# Side-chain requirements of a minibinder against a PemK/MazF family toxin

A site that places exposed hydrocarbon beside charged groups poses two chemical problems at once: a binder must cover the nonpolar surface and also supply partners for the polar groups it removes from water. The target here, a type II toxin-antitoxin system PemK/MazF family toxin from Bacillaceae, presented such a site, with a loop bearing isoleucine and leucine near strands rich in lysine and arginine.

Target sequence: MCTMIYDKGDIVLIPFPFADGAGYKKRPALVMSCKPHHEKYARYMCLAITSQPANPRINRYELQFDFPIEFGLILDPSWVVVDKVFSIDESYIIRKLGQVDFDHLTRIDRMFSQILHKDLHNL

The starting design was a helical minibinder of 77 residues: SSRAVAIRLISKIYDRIKDNERFRRQLFRAIRFFEAGDSRRALKALQKLYRDVDKATNDNELTDYFYDLILEIYRNQ

Modelled complex:
Amino acid sequence: MCTMIYDKGDIVLIPFPFADGAGYKKRPALVMSCKPHHEKYARYMCLAITSQPANPRINRYELQFDFPIEFGLILDPSWVVVDKVFSIDESYIIRKLGQVDFDHLTRIDRMFSQILHKDLHNL
Amino acid sequence: SSRAVAIRLISKIYDRIKDNERFRRQLFRAIRFFEAGDSRRALKALQKLYRDVDKATNDNELTDYFYDLILEIYRNQ
């Protein structure tokens, strides 16, 4: 029995089912949750990755990868969509494509945290 | 090697796309770049072809194989 445990910063391949349920497309995603969580709960929080740029006036949370193919992303340009979060069971992760470097992960993590941050003391 | 890459492109990818003339021409353009030793342009041609094929089809076996081949070519140059 061989089980892969992925960690924050890994780029993984996952299926995205069509709305009609007739099939799926495989797309890369960025793992944002950490390995201890995955080991305990078998669930992964991920961010969507796209090669189709959104209109910049509408979507401010896309971050372009500087060297996507080094991270296992064969389409250039590619963006992580930092506000497009989803949760997936480990059984849906097909394989690891690569991983981002520390600089990209730090920038993505800061942007993700800014989306979630709220000063509750000033409500 | 460029010969080994060309054989894999023809034996696995061509058979799945050969009825689309545009895709067929794009594939052979990439093969000609490999034969000429221009791996950078060959890789660019394959990336463009992959994007177009992926948009046009739901053939996951083909697109999985193609994706991994492009990564392998990049990592071995």

All complexes were modeled, so both structures and binding outcomes are predictions rather than measurements. Each mutant was made from the running best, initially the starting design. Target residues are labeled as such, and all others belong to the binder.

## 1. Y74W

Y74W was predicted to diminish binding. In helix 4, Y74 lay against target I69 and E70, and tryptophan kept both partners. The larger ring may have fitted less comfortably, although the contacts did not explain the loss.

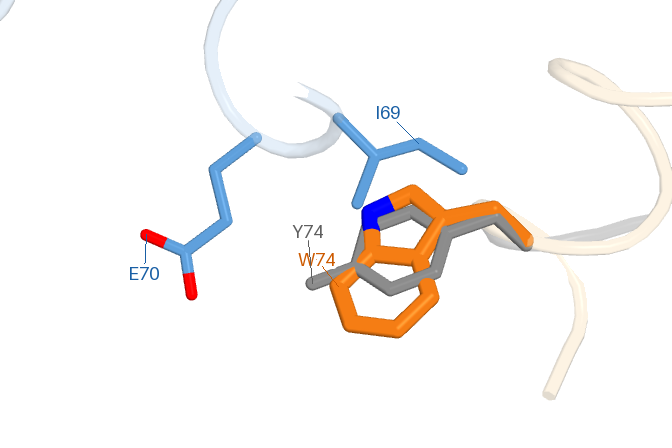
Y74W beside target I69 and E70, with the old side chain in gray, the new one in orange and target residues in blue. Only one of the repeated predictions is pictured each time, with dashes for its possible hydrogen bonds; some don't hold up in repeat predictions, and the text doesn't count them.

## 2. Y50E

The Y50E mutant was far less likely to bind, by the model. Y50, in helix 3, had covered I74 and L75 of the target loop, whereas the mutant could not be placed reliably. A carboxylate was probably a poor substitute for an aromatic ring against these nonpolar side chains.

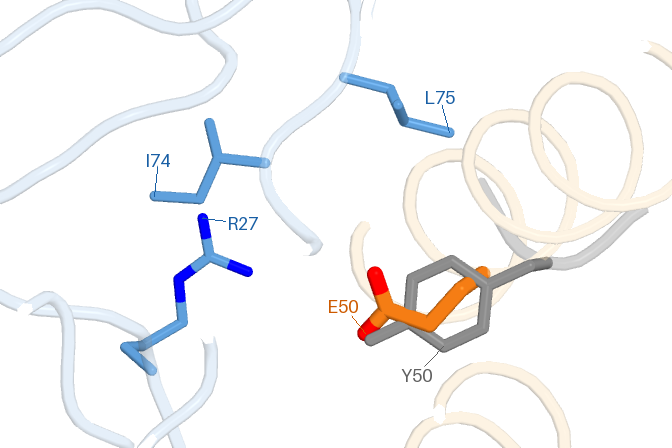
Y50E with target R27, I74 and L75.

## 3. Y50L+N58D

Together, Y50L+N58D sharply diminished predicted binding. Y50 had rested on target I74 and L75, and the loop residue N58 on target F18, but no dependable arrangement emerged for the mutant. Either the smaller hydrophobic side chain or the new charge could have been responsible.

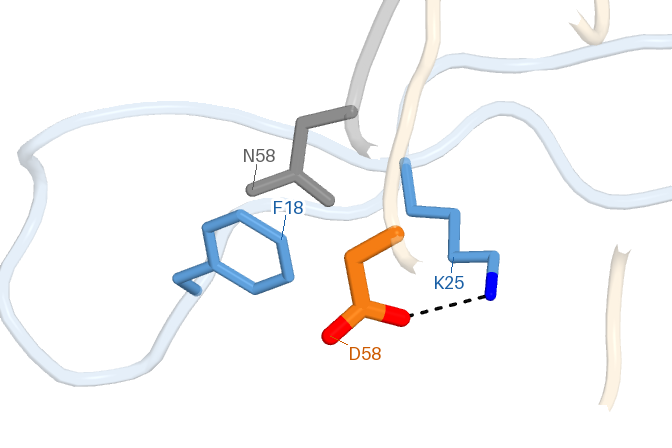
N58D near target F18 and K25.

## 4. K12F

K12F left predicted binding essentially unchanged and was not retained. Neither side chain at this helix 1 position made lasting contact with the target, which probably explained why so different a residue was tolerated.

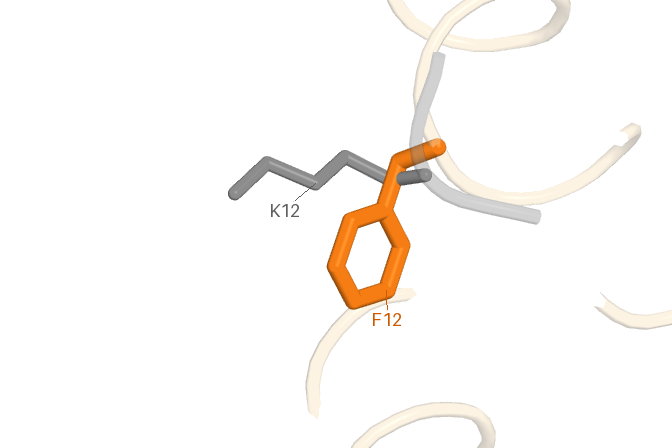
K12F, with no target residue near enough to be drawn.

## 5. R51N

With R51N, the binder was about as likely to bind as before, by the model, and the running best stood. Asparagine preserved this helix 3 position's contact with target L75 but lost the hydrogen bond to the backbone of target D76. That bond therefore appeared to contribute little.

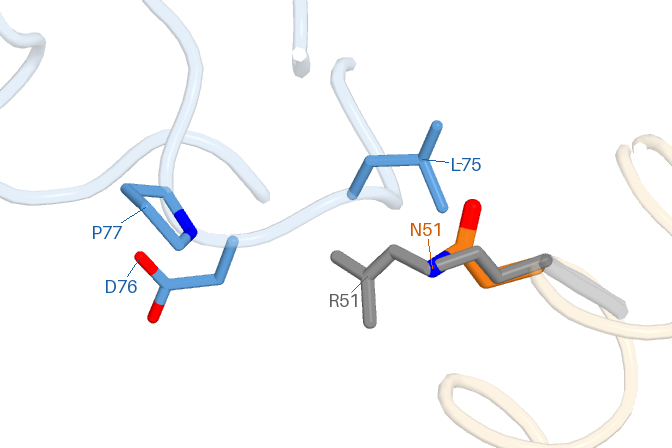
R51N alongside target L75, D76 and P77.

## 6. Y50I+Y74L

Y50I+Y74L was predicted to diminish binding greatly. The tyrosines had covered two patches, Y50 on target I74 and L75 and Y74 on target I69 and E70, and without them the binder's placement became uncertain. Smaller aliphatic side chains may have covered too little surface, but the two effects could not be separated.

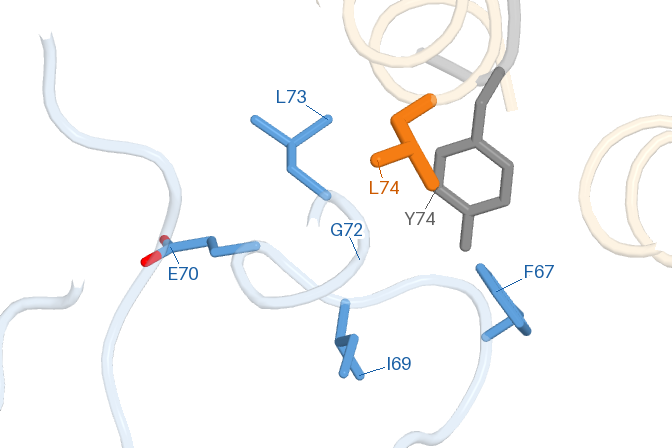
Y74L with target residues including I69, E70 and G72.

## 7. E61D

E61D was predicted to boost binding, and this mutant became the running best. Neither acid at this helix 4 position touched the target consistently, so direct contacts offered no explanation. Shortening the side chain by a methylene group while keeping its charge may have acted through the binder's own conformation.

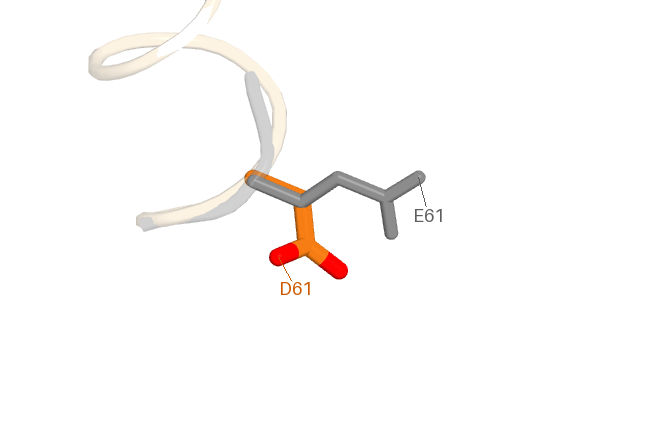
E61D, with no target residue within drawing range.

## 8. Q47W+D54Y

Adding Q47W+D54Y made binding much less likely, by the model. In helix 3, Q47 had hydrogen-bonded to the backbone of target I74, while D54 held target K25 through a salt bridge and a bond from its own backbone. The mutant had no well-defined position, perhaps because bulky rings could not replace the amide, the charge or both.

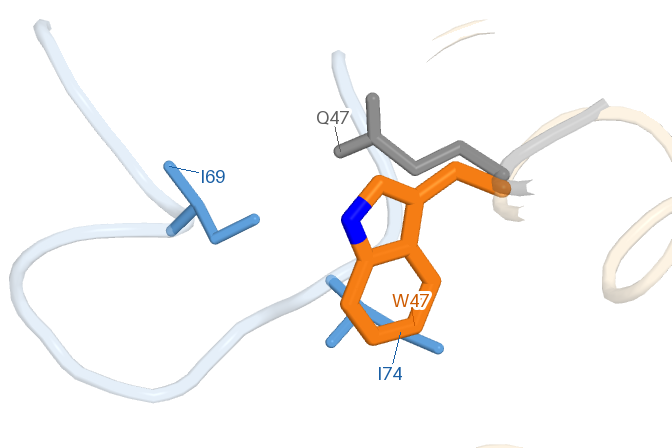
Q47W near target I69 and I74, with the mutant superimposed on the earlier design's pose.

## 9. T57Q

Predicted binding fell steeply with T57Q. In the running best, this loop threonine only grazed target K25, whereas Q57 formed a backbone hydrogen bond to it. The apparent gain in contact left the outcome unexplained.

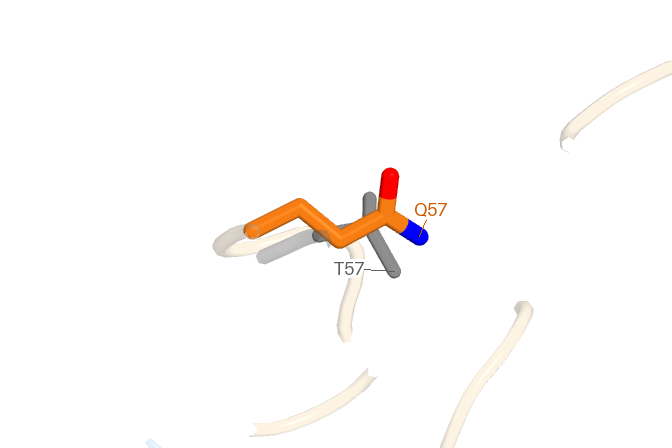
T57Q, shown without target residues because none was close enough to draw.

## 10. R51N+N60Y

The R51N+N60Y mutant was less likely to bind, by the model. N51 again lacked the bond to target D76. In helix 4, Y60 leaned on target Y24 and K26 but gave up the hydrogen bond from N60 to the backbone of target Y24.

Elsewhere, T63 gained contact with target K26, while D54 lost its salt bridge to target K25 and Y67 its bonds to the backbone of target G72 and I74. Since R51N alone had been neutral in the starting design, the bulkier residue at position 60 was the likelier cause.

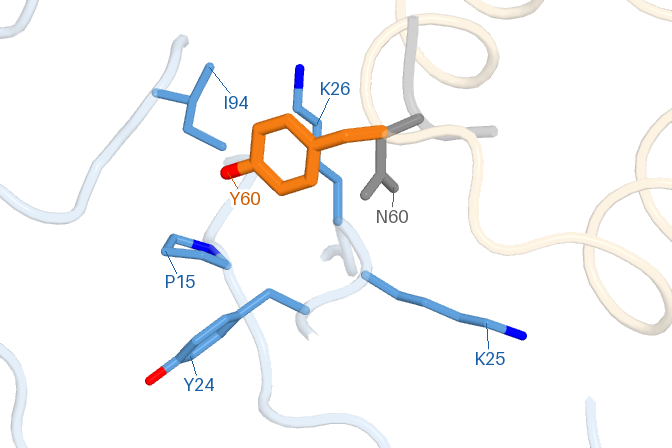
N60Y among target residues including Y24, K25 and K26.

## 11. L43Y+Q47M

L43Y+Q47M strongly diminished predicted binding. L43, in helix 3, had no persistent target partner, while Q47 had bonded to the backbone of target I74, which a methionine side chain cannot do in the same way. That loss or crowding by tyrosine might explain why no convincing complex emerged.

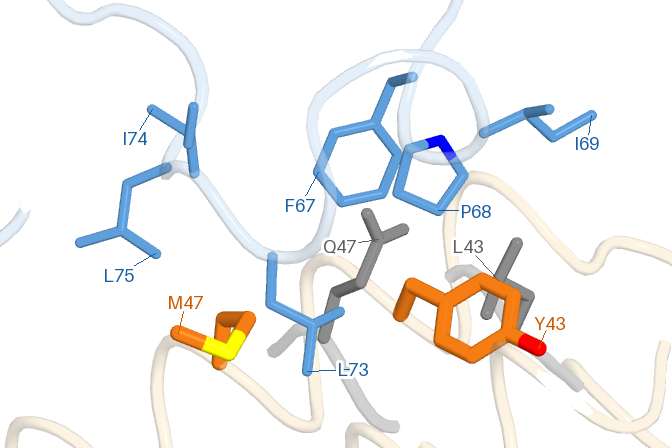
L43Y+Q47M facing target residues including I69, I74 and L75.

## 12. Y67S

By the model, Y67S made the design far less likely to bind. From helix 4, Y67 had contacted target I74 and L97 and hydrogen-bonded to the backbone of target G72 and I74. Serine retained only the packing against target I74.

Although N58 gained contact with target K25, D68, L71 and R75 lost their links to target R95, G72 and L97, respectively. The ring thus seemed to help seat much of the helix.

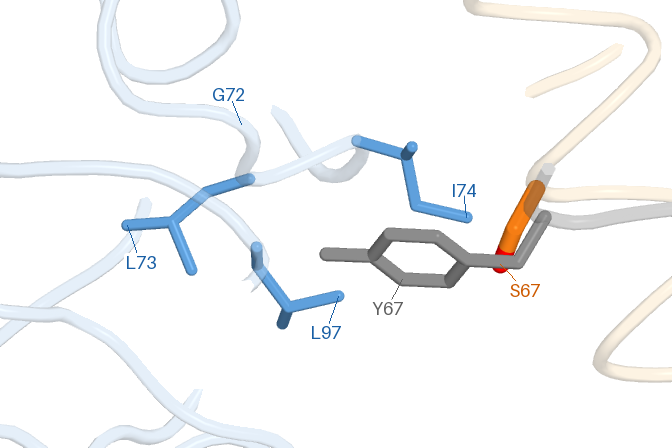
Y67S with target G72, L73, I74 and L97.

## 13. R75V

R75V was predicted to diminish binding severely. Near the end of helix 4, R75 had hydrogen-bonded to the backbone of target L97. Valine instead met target L13 and R95, with the binder differently positioned, suggesting that the long hydrogen-bond donor had helped set its orientation.

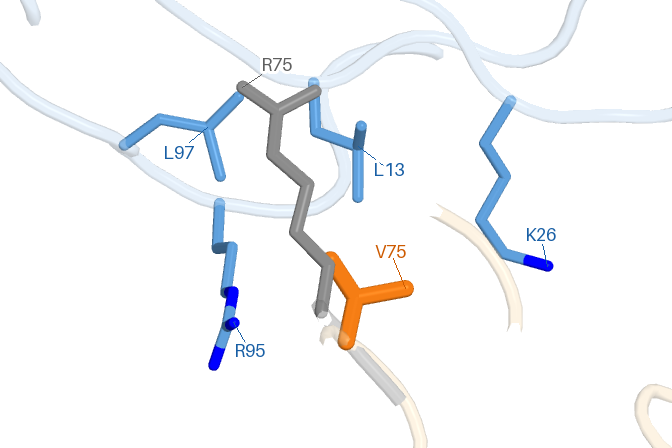
R75V near target L13, K26, R95 and L97, with the old binder superimposed on the new pose.

## 14. Q47F

A large drop in predicted binding followed Q47F. Phenylalanine could not reproduce the glutamine's hydrogen bond to the backbone of target I74, and the binding geometry was left unresolved. This single mutation suggested that position 47 needed a slender polar side chain, consistent with the double mutants carrying tryptophan or methionine there.

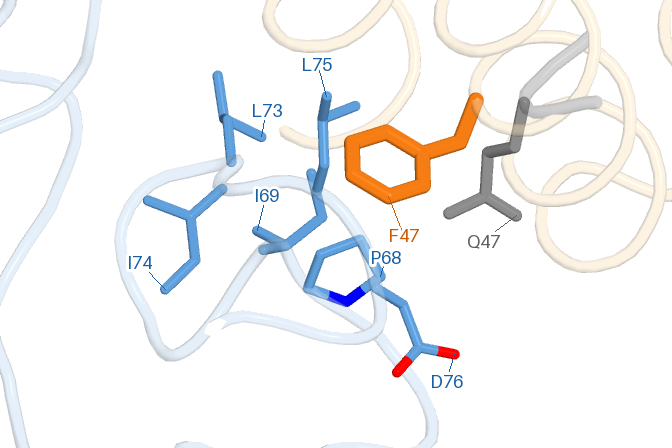
Q47F beside target residues including I69, I74 and L75.

## 15. L43I+V53A

The L43I+V53A mutant was more likely to bind, by the model, and both helix 3 mutations joined E61D in the running best. Unlike leucine, I43 settled against target I69, a natural hydrophobic pairing, while position 53 still had no regular target contact.

N58 and N60 gained packing against target K25, and N60 added a hydrogen bond to the backbone of target K26, although Y67 lost its bonds to the target backbone. A small reseating of the binder may have underlain the gain, which could not be assigned to either mutation alone.

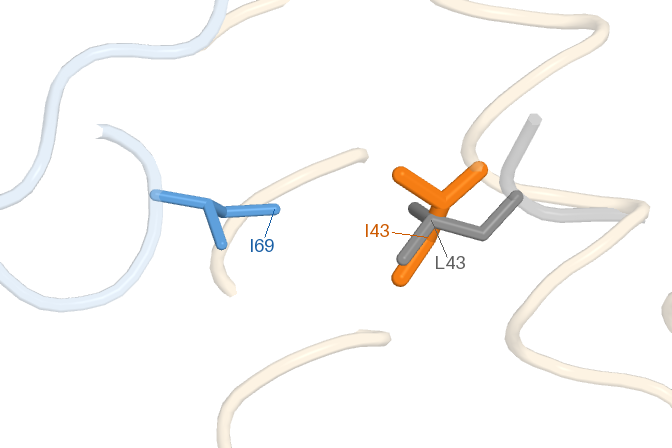
L43I next to target I69.

## 16. Y50I+F66V

Y50I+F66V was expected to diminish binding drastically. Y50 had covered target I74 and L75, whereas F66 in helix 4 only brushed target I74. As with every other replacement of Y50, the mutant lacked a trustworthy placement, which implicated the missing tyrosine without excluding an effect of F66V.

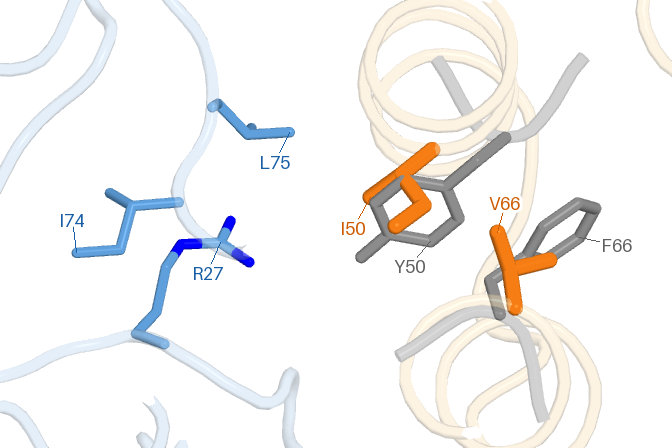
Y50I+F66V with target R27, I74 and L75.

## 17. N58T

N58T made binding less likely, by the model. Threonine maintained the loop's contacts with target F18 and K25 but lost the hydrogen bond to the backbone of target Y24. Its hydroxyl probably lacked the reach of the asparagine amide.

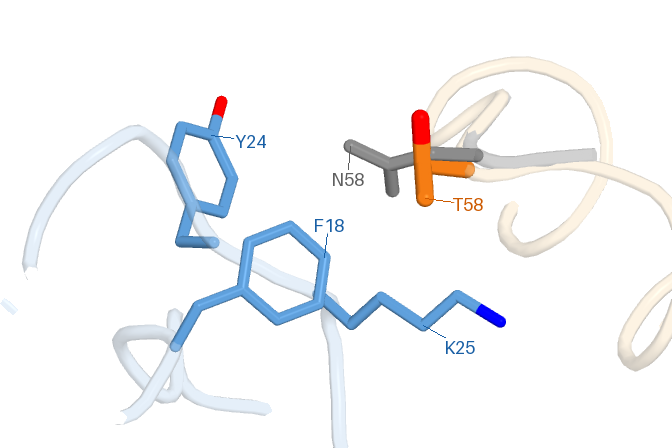
N58T beside target F18, Y24 and K25.

## 18. N60D

Predicted binding was greatly diminished by N60D. N60 had lain along target Y24, K25 and K26, bonding to the backbone of the first and last. Aspartate formed a hydrogen bond to target Y24 and a salt bridge with target K26, but the bonds to the backbone disappeared, as did packing on target K25 from positions 58 and 60. A carboxylate cannot donate hydrogen bonds as an amide does, and the new charge pair apparently did not compensate.

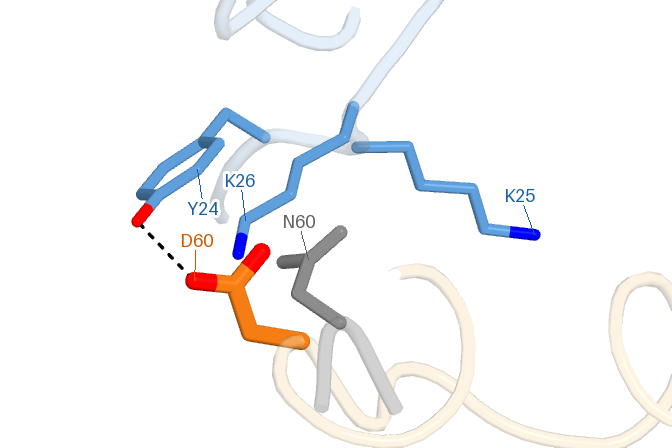
N60D alongside target Y24, K25 and K26.

## 19. D68L

D68L made no appreciable difference to predicted binding and was not carried forward. In helix 4, a salt bridge with target R95 gave way to packing against the same residue. Arginine offers methylene groups as well as charge, so the two interactions may have been of similar value.

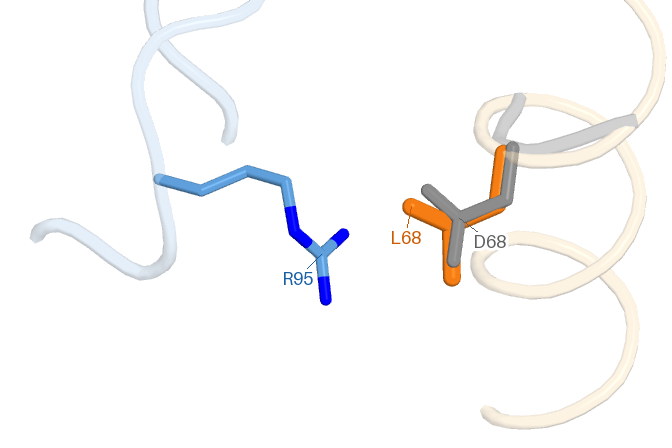
D68L with target R95.

## What the predictions favored

The best design overall carried L43I+V53A+E61D and, by the model, was far more likely to bind than the starting design.

Final sequence: SSRAVAIRLISKIYDRIKDNERFRRQLFRAIRFFEAGDSRRAIKALQKLYRDADKATNDNDLTDYFYDLILEIYRNQ

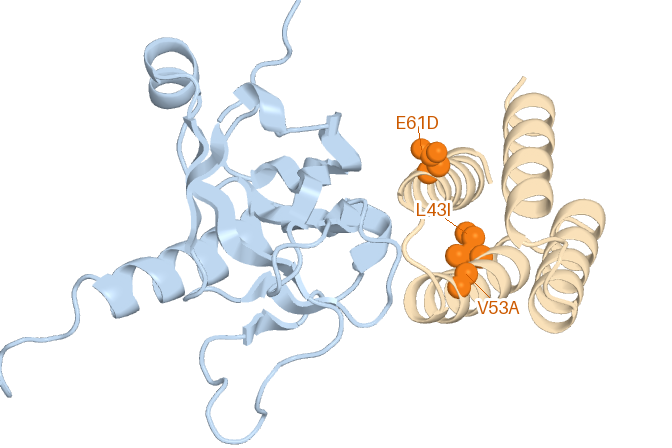
The final complex, with the target in pale blue, the binder in pale orange and side chains that differ from the start as orange spheres.

The predictions favored aromatic cover for the target's nonpolar surface: Y50 on target I74 and L75, Y67 on target L13, I74 and L97, and tyrosine rather than tryptophan at position 74. I43, introduced together with A53, extended this cover at target I69. D61 was also preferred, though it made no steady contact.

Around these patches, the model favored side chains able to hydrogen-bond to the target backbone: the amides of Q47, N58 and N60 and the long donor R75. D54 and D64 paired with the target's basic residues, but neither was mutated alone, while positions 12, 51 and 68 tolerated the substitutions tried. The changes to avoid, according to the predictions, were removing the ring at position 50 or 67 and exchanging the side chains at 47, 58, 60 or 75 for ones unable to bond to the target backbone, even in return for new packing or a salt bridge.